Target, adenine methyltransferase: MFSSKSDEWETPQDLFNSLNDEFHFTLDPCSTHENHKCDKYYTQEDDGLSKDWAGETVFCNPPYGRSIGKWVEKCYKESLKGSTVVMLIPSRTDTKWFHKYIYNKAEIRFLKGRLKFINRALPSWNEQGNYKLSPAPFPSMIVIFKPNIQ

Starting minibinder: EEEEEEEEEDEEDEEYLVDEMKESVSELIKEGYTSEEIFQIFASHFLMKDMLEYFEEILERAPPEDKEVIIEIIIMAYRKLNQ

This is the structural model for those sequences.
């Protein structure tokens, strides 16, 4: 399972570059050695939830499932301490974590369709250099928690 | 009491997620993705332990035509966890 193919499953680079031009991220708190988007990053072993993000501009693409609510809570609370935190998460507006931490508290940018990425595990048709793109498993949104300076 | 209410709401969130995962898997199968490709799509977004548990729930509720792919995904998840 190890190969150069692992890159095809991370956040699409064009989306990240656009956000980074806007925000200038300094920390990626839930990443890997292979796929981190910032020079400063935490892996699962580091446990980014336990870290203090003060002074950072954070790009957070957390794991989905049981822990996503904890990541949303962490991002919200760090913004109250002065961090700018930008999350890429599924567009699940019916959840407890959305209504508790995001609704009427954060800026939301809904992404049209599903994010697409190069999937090197797929057979490719490359007559003109085109590769088949793979969809993300869910629709996504960008959630922006601005620092609490007032 | 507040903790008990939050746990119940968290369980609803998880059940709704499982239903959305089931629908996503079915759509990917219809689009021609293989079990390995679908495994990789989900593995980049979920902790493997959680993914295994969710796919086991999906298998229970999935239509018959999807079950073989879901079983293969479960096997791949088990193998990954035992490394």
């Amino acid at each position: 399972m190890f190969s150069s193919k692992s890159d095809e499953w991370e956040t699409p680079q064009d989306l990240f570059n656009s956000l980074n031009d806007e925000f200038h991220f300094t920390l990626d708190p839930c990443s890997t050695h292979e796929n981190h988007k910032c020079d400063k990053y935490y892996t699962q072993e580091d446990d980014g939830l336990s870290k203090d993000w003060a002074g950072e501009t954070v790009f957070c693409n957390p794991p989905y499932g049981r822990s996503i609510g904890k990541w949303v809570e962490k991002c919200y609370k760090e913004s109250l301490k002065g961090s700018t935190v930008v999350m890429l998460i599924p567009s699940r507006t019916d959840t407890k974590w959305f209504h508790k931490y995001i609704y009427n508290k954060a800026e939301i940018r809904f992404l049209k369709g599903r994010l697409k990425f190069i999937n090197r595990a797929l057979p490719s048709w490359n007559e003109q250099g085109n590769y088949k793109l793979s969809p993300a498993p869910f629709p996504s949104m960008i959630v922006i928690f601005k620092p609490n300076i007032q | 009491e507040e903790e008990e209410e939050e746990e119940e709401e968290d369980e609803e969130d998880e059940e709704y997620l499982v239903d959305e995962m089931k629908e996503s898997v079915s759509e990917l199968i219809k689009e021609g993705y293989t079990s390995e490709e679908i495994f990789q799509i989900f593995a980049s977004h979920f902790l493997m332990k959680d993914m295994l548990e969710y796919f086991e729930e999906i298998l229970e509720r999935a239509p018959p035509e999807d079950k073989e792919v879901i079983i293969e995904i479960i096997i791949m998840a088990y193998r990954k966890l035992n490394q």

All structures and outcomes here come from computational prediction, and none is measured at the bench.

## Candidate 1: Glu6Arg + Gln40His

Binder Glu6, in helix 1, only grazes target Lys96 and Lys100, and Gln40, in helix 2, has no regular partner. The modelled interface stays about level, so the starting design remains the template. Arg6 forms a salt bridge with target Glu73, while His40 meets target Ala121 and Leu122 and hydrogen-bonds through its backbone to Asn119. The contacts do not explain the lack of gain.

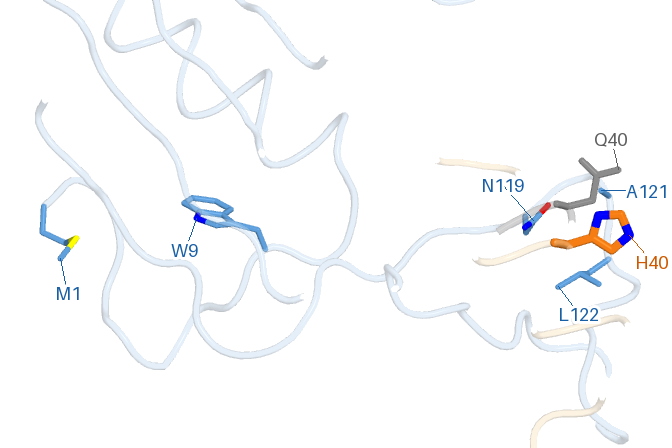
Gln40His near target Asn119, Ala121 and Leu122, with the old side chain gray, the new one orange and target residues blue. Here and below, any dashes link polar atoms that lie close in one sampled model; the text follows the consensus of the predictions, so the two can differ.

## Candidate 2: Leu28Phe + Glu53Asp

Binder Leu28, in helix 1, brushes target Pro135, and Glu53, in helix 3, forms a salt bridge with target Arg66. Predicted affinity is essentially unchanged. Phe28 reaches target Pro135 and Pro137 without evident benefit. Asp53 keeps the bridge, suggesting that a shorter acid is enough.

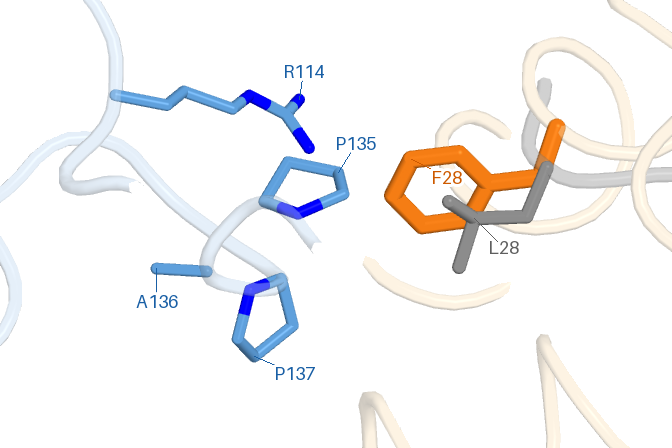
Leu28Phe beside target Pro135 and Pro137.

## Candidate 3: Glu6Gly + Ser24Ala

In binder helix 1, Glu6 skims target Lys96 and Lys100, while Ser24 hydrogen-bonds to the backbone of target Pro137. The pair makes little difference to the modelled interface. Gly6 has no lasting contact, and Ala24, lacking a hydroxyl, only grazes Pro137. That hydrogen bond appears dispensable.

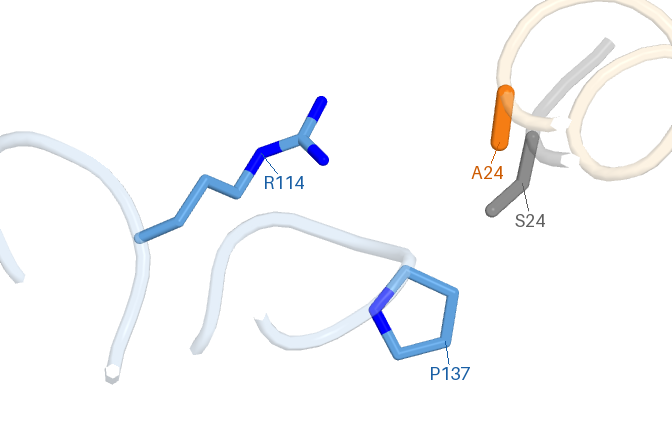
Ser24Ala with target Arg114 and Pro137.

## Candidate 4: Leu47Tyr

Leu47, in the binder loop after helix 2, rests against target Pro63. This mutation is expected to leave affinity about where it is. Tyr47 retains that contact and adds target Gln44, so the site seems to accept a ring without rewarding it.

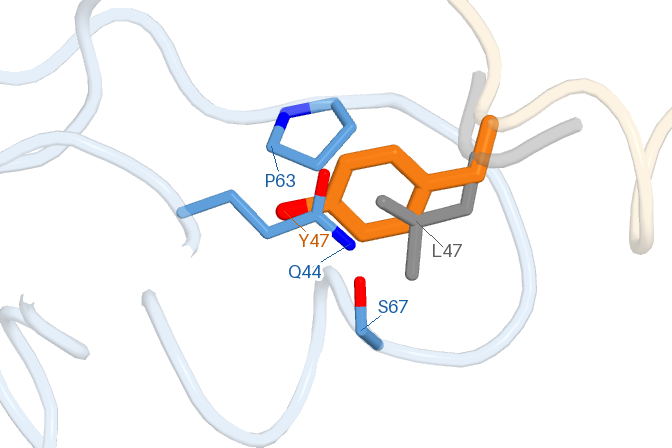
Leu47Tyr near target Gln44, Pro63 and Ser67.

## Candidate 5: Glu9Tyr + Glu27Asp

Along binder helix 1, Glu9 lies against target Lys96 and Glu27 forms a salt bridge with target Arg114. The modelled interface holds steady. Tyr9 merely brushes target Arg66, and the shorter Asp27 scarcely reaches Arg114. Neither original contact looks essential.

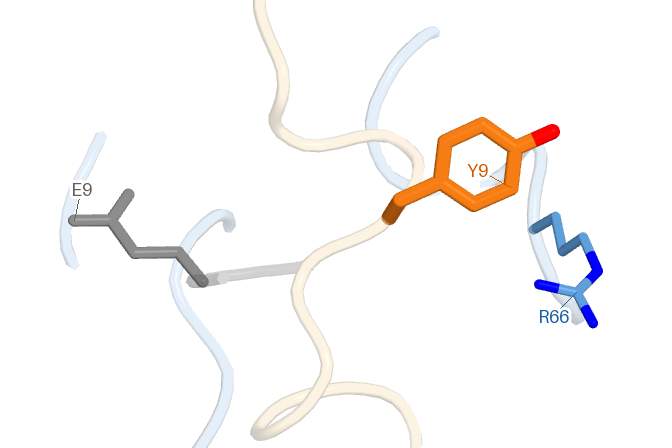
Glu9Tyr near target Arg66, with the old binder overlaid on the new pose.

## Candidate 6: Ser44Gln

Ser44, in binder helix 2, makes no consistent contact with the target. With glutamine, the modelled interface improves, and this candidate becomes the template. Binder Gln44 lies against target Phe117 and Asn119 and hydrogen-bonds to the Ile118 backbone, while binder His45 also gains contact with Phe117. The longer side chain probably carries its amide across a gap that serine cannot span.

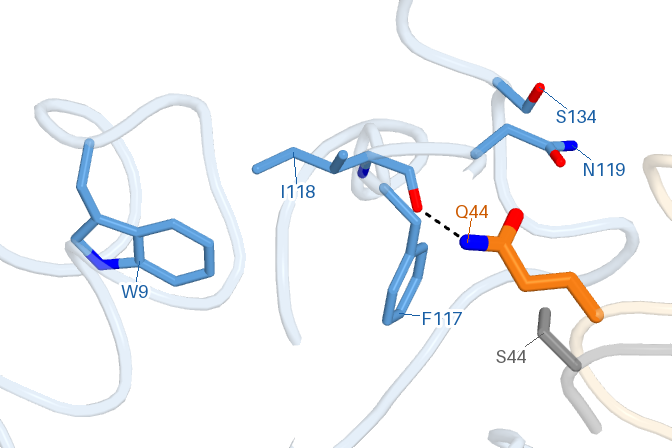
Ser44Gln beside target Phe117, Ile118 and Asn119.

## Candidate 7: Gln40Ala + Phe46Tyr

In this template, binder Gln40 touches target Ala121 and Leu122, and its backbone bonds to Asn119. Binder loop residue Phe46 sits against target Tyr64, Gly65 and Phe138. The mutations are expected to reduce affinity and are dropped. Ala40 keeps the backbone bond but loses Ala121, and Tyr46 loses Phe138. A hydroxyl may fit poorly among these rings, though either mutation could be responsible.

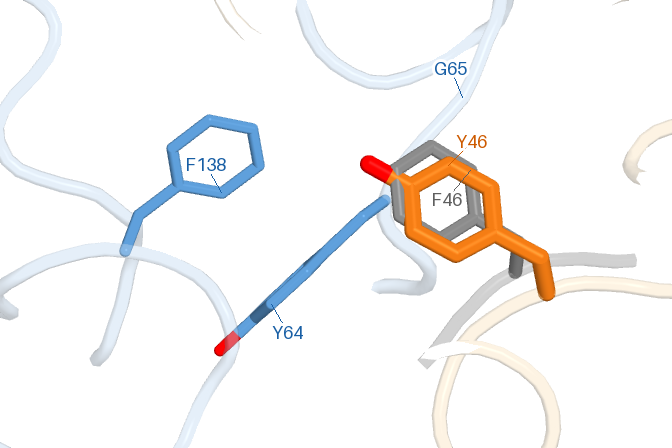
Phe46Tyr with target Tyr64, Gly65 and Phe138.

## Candidate 8: Glu12Asp + Tyr54Trp

Binder Glu12, in helix 1, forms a salt bridge with target Lys96. Tyr54, in binder helix 3, contacts target Gly65 and Arg66 and hydrogen-bonds to the latter's backbone. The modelled interface deteriorates. Asp12 hardly reaches Lys96, Trp54 retains only packing against Arg66, and binder Asp50 loses its own packing there. The bulky indole may be awkward beside this loop, but its effect is not isolated.

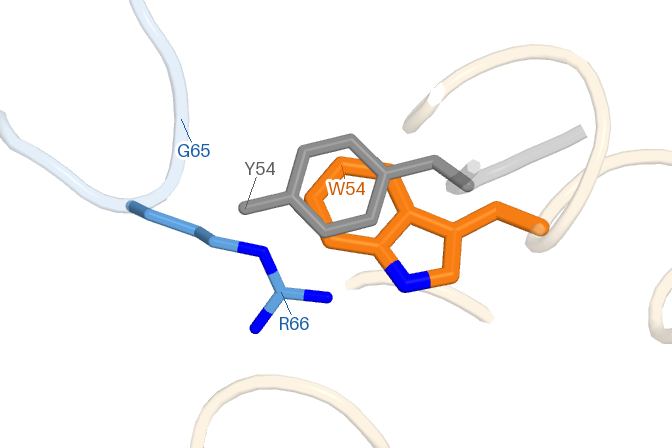
Tyr54Trp beside target Gly65 and Arg66.

## Candidate 9: His45Phe + Glu53Gln

His45, ending binder helix 2, touches target Tyr64, Phe117 and Pro137 and bonds backbone to backbone with Tyr64. Binder Glu53 pairs with target Arg66. No appreciable change in affinity is predicted. Phe45 preserves those contacts and adds target Ala136, while Gln53 hydrogen-bonds to Arg66. Binder Gln44 loses target Ile118 and Asn119, so gains and losses may cancel.

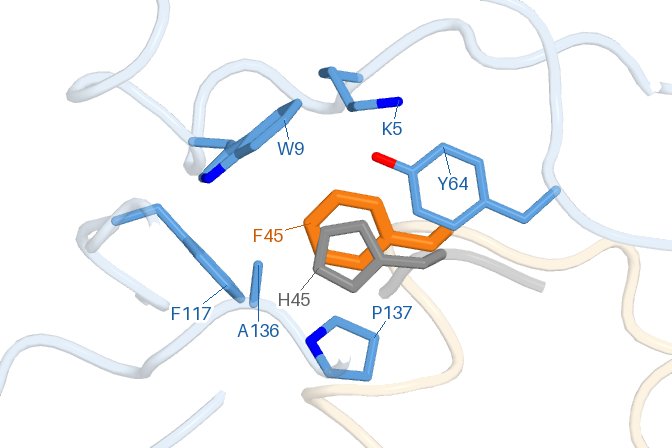
His45Phe among target Tyr64, Phe117, Ala136 and Pro137.

## Candidate 10: Glu12Met

This mutation removes the charge that links binder Glu12 to target Lys96. The modelled interface is comparable to the template's. Met12 finds no stable partner, but binder Asp10 takes up a salt bridge with Lys96, plausibly compensating.

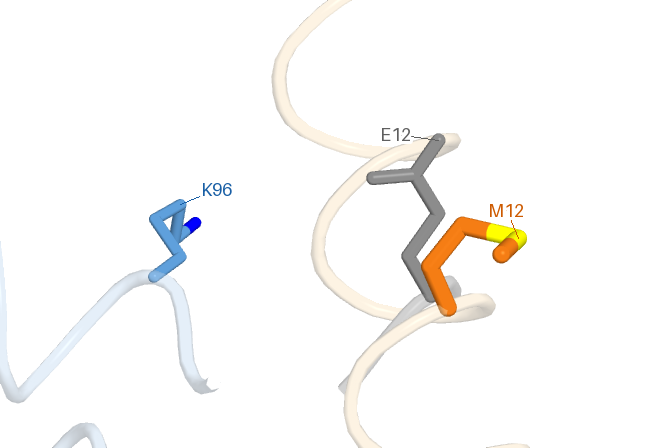
Glu12Met near target Lys96.

## Candidate 11: Glu20Ile + His45Trp

Binder Glu20, in helix 1, lies against target Arg92 and Phe138 and forms a salt bridge with the arginine. Binder His45 contacts target Tyr64, Phe117 and Pro137. Reduced affinity is expected. The binder cannot be placed reliably, so its new contacts are unknown. Tryptophan might crowd a site that accepts phenylalanine, or the branched isoleucine might fit poorly.

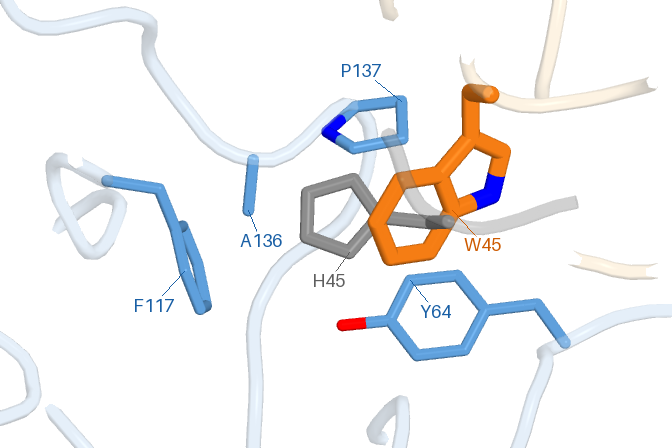
His45Trp overlaid on the template's pose, with target Tyr64, Phe117 and Pro137.

## Candidate 12: Glu37Phe + Phe46Met

Binder Glu37, in helix 2, forms a salt bridge with target Lys132, and Phe46 spans target Tyr64, Gly65 and Phe138. Here the modelled interface deteriorates. Phe37 trades the bridge for contact with target Ser134, and Met46 keeps only Tyr64. Contacts with target Arg114 and Pro135 also disappear. A flexible chain may be a poor substitute for the ring at 46, although the lost charge could contribute.

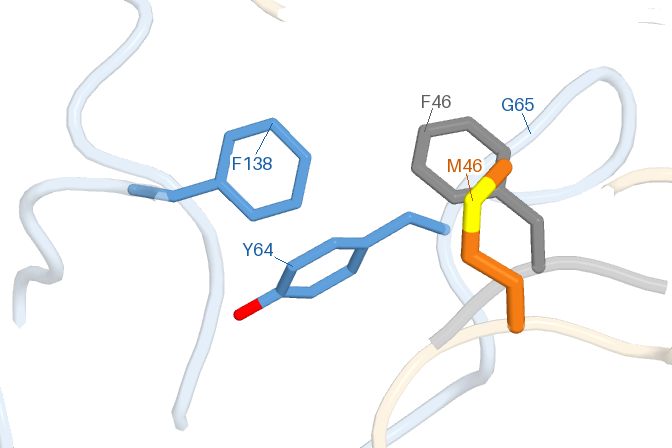
Phe46Met with target Tyr64, Gly65 and Phe138.

## Candidate 13: Tyr16Phe + Asp50Lys

Binder Tyr16, in helix 1, touches target Asp94, and Asp50, in helix 3, forms a salt bridge with target Arg66. The pair is expected to reduce affinity, and the binder's position is too uncertain to assign contacts. Repulsion between the new lysine and Arg66 is a plausible cause, but it cannot be separated from losing the tyrosine hydroxyl.

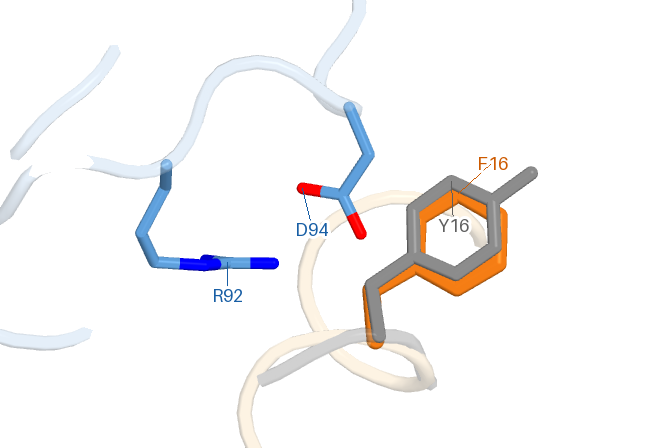
Tyr16Phe near target Arg92 and Asp94.

## Candidate 14: Asp13Tyr + Gln44Asn

Binder Asp13, in helix 1, touches target Thr95 and Lys96, with hydrogen bonds to Arg92 and the Lys96 backbone. Binder Gln44 engages target Phe117, Ile118 and Asn119. On balance, the modelled interface neither improves nor deteriorates. Tyr13 bonds to the target Tyr64 backbone and meets Ile68, Arg92, Thr95 and Trp97. This may offset the shorter Asn44 pulling away from its partners and binder Glu20 losing its salt bridge.

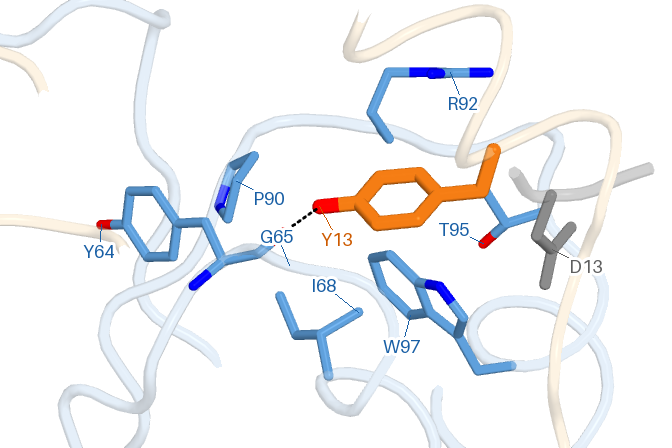
Asp13Tyr among target Tyr64, Ile68, Arg92, Thr95 and Trp97.

## Candidate 15: Glu14Leu + Phe42Ala

Binder Glu14, in helix 1, forms a salt bridge with target Arg66, and Phe42, in helix 2, rests on target Pro137. The modelled interface deteriorates, and no dependable binding geometry emerges. Removing a complementary charge, removing a large nonpolar ring, or both could account for this.

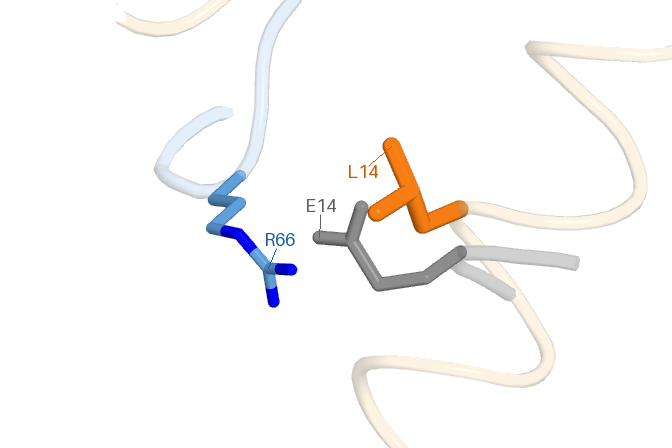
Glu14Leu beside target Arg66.

## Candidate 16: Glu20Met + Phe39Tyr

Binder Glu20 touches target Phe138 and pairs with Arg92, whereas Phe39, in binder helix 2, has no persistent target contact. These mutations are expected to enhance affinity greatly, and both enter the template. Met20 lies against Arg92 and Phe138 without a salt bridge, and binder Ser24 now also meets Phe138. Flexible, unbranched methionine probably suits the ring and the arginine's hydrocarbon stem. Tyr39 still has no regular target partner, but an indirect contribution cannot be excluded.

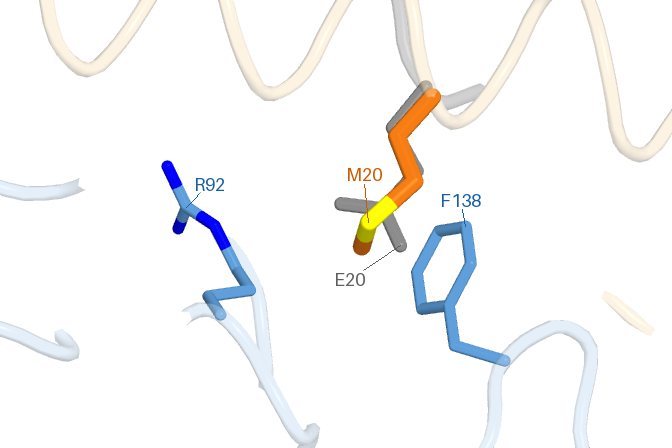
Glu20Met with target Arg92 and Phe138.

## Candidate 17: Tyr16Ser + Tyr54Leu

Binder Tyr16 leans on target Asp94, while Tyr54 touches target Gly65 and bonds to the Arg66 backbone. The modelled interface improves, making this the new template. Ser16 hydrogen-bonds to Asp94 and Leu54 lies along Arg66. Binder Leu17 gains contact with Gly65, although binder Asp50 loses its salt bridge. Smaller side chains may let the helices settle more comfortably, but neither mutation can be credited alone.

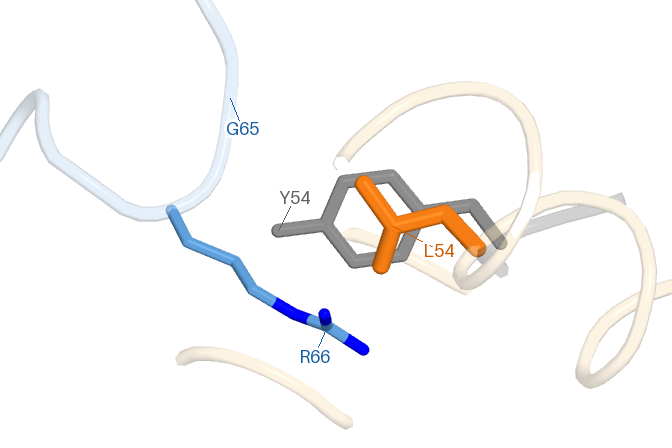
Tyr54Leu beside target Gly65 and Arg66.

## Candidate 18: Ile41Arg + Phe46Leu

Binder Ile41, in helix 2, covers target Pro135 and Pro137, and Phe46 contacts target Tyr64, Gly65 and Phe138. This combination is expected to reduce affinity. Arg41 bonds to the Pro135 backbone but leaves Pro137, and Leu46 retains only Tyr64. Binder Met21 and Ser24 lose Phe138, and Glu27 loses its bridge to target Arg114. Looser nonpolar packing, from either mutation, is the likely cost.

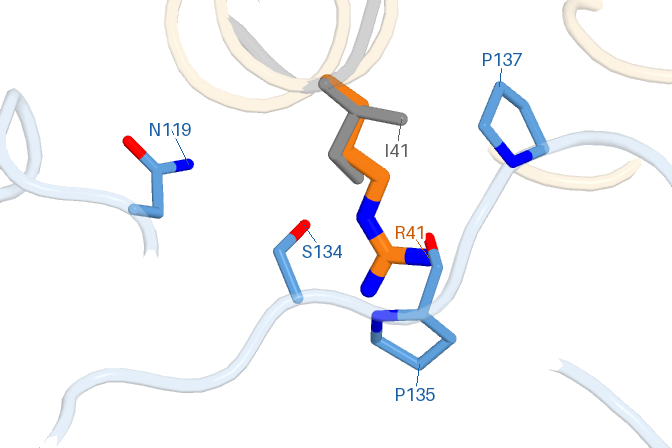
Ile41Arg near target Pro135 and Pro137.

## Candidate 19: Lys30Gln + Leu54Phe

Binder Lys30, in helix 1, has no regular target partner, and Leu54 rests against target Arg66. Predicted affinity scarcely moves, so the template stands. Gln30 stays unengaged, Phe54 adds target Gly65, and binder Asp50 regains its salt bridge with Arg66. That bridge seems to add little in this setting.

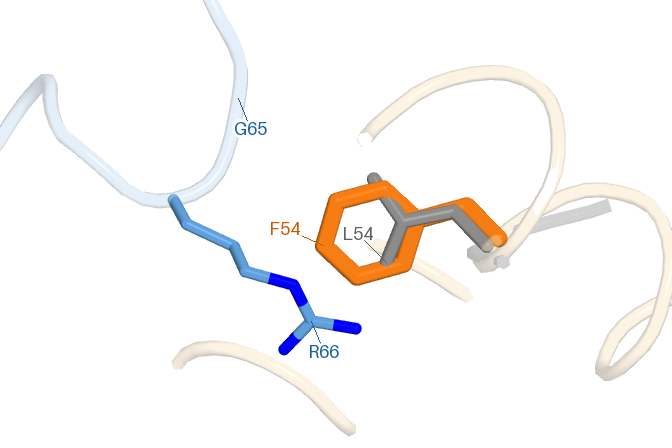
Leu54Phe beside target Gly65 and Arg66.

## The resulting design

Candidate 17 is the best overall, carrying Tyr16Ser + Glu20Met + Phe39Tyr + Ser44Gln + Tyr54Leu. Its interface is confidently modelled and improves greatly on that of the starting design.

Final sequence: EEEEEEEEEDEEDEESLVDMMKESVSELIKEGYTSEEIYQIFAQHFLMKDMLELFEEILERAPPEDKEVIIEIIIMAYRKLNQ

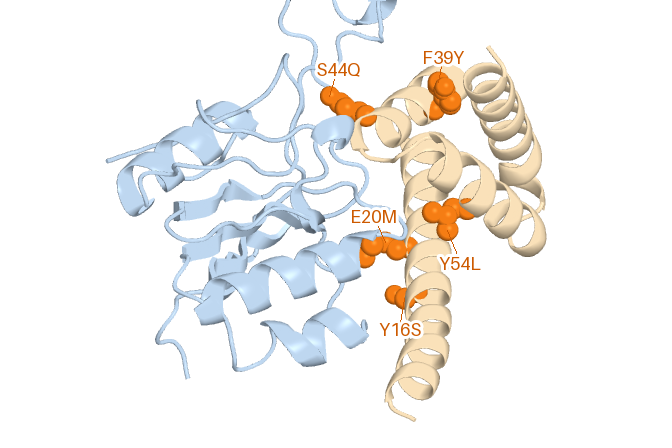
The final complex, with the target pale blue, the binder pale orange and side chains that differ from the start as orange spheres.

## What the predictions favor

The predictions favor nonpolar coverage of the target loops bearing Tyr64, Gly65, Pro137 and Phe138, supplied by binder Met20, Met21, Ile41, Phe42 and Phe46. Methionine at 20, introduced together with Tyr39, accompanies the largest gain. Phenylalanine looks preferable at 46: tyrosine, methionine and leucine each lose target Phe138 in a poorer modelled interface, though always alongside another mutation.

Among polar binder residues, glutamine at 44 has the clearest support, being long enough to reach the target Ile118 backbone. Binder position 45 keeps its backbone bond to target Tyr64 with either histidine or phenylalanine. Serine at 16, facing target Asp94, is favored jointly with leucine at 54. Target Arg66 is surrounded by binder acids at 14, 50 and 53, although not every salt bridge is needed.

The predictions discourage tryptophan at binder positions 45 and 54, positive charge at 41 and 50, isoleucine at 20, and stripping away the Glu14 charge and Phe42 ring, with each warning resting on paired mutations. The substitutions tried at 6, 9, 27, 28, 30 and 47 are tolerated, but extra contacts at such positions bring no predicted gain in affinity.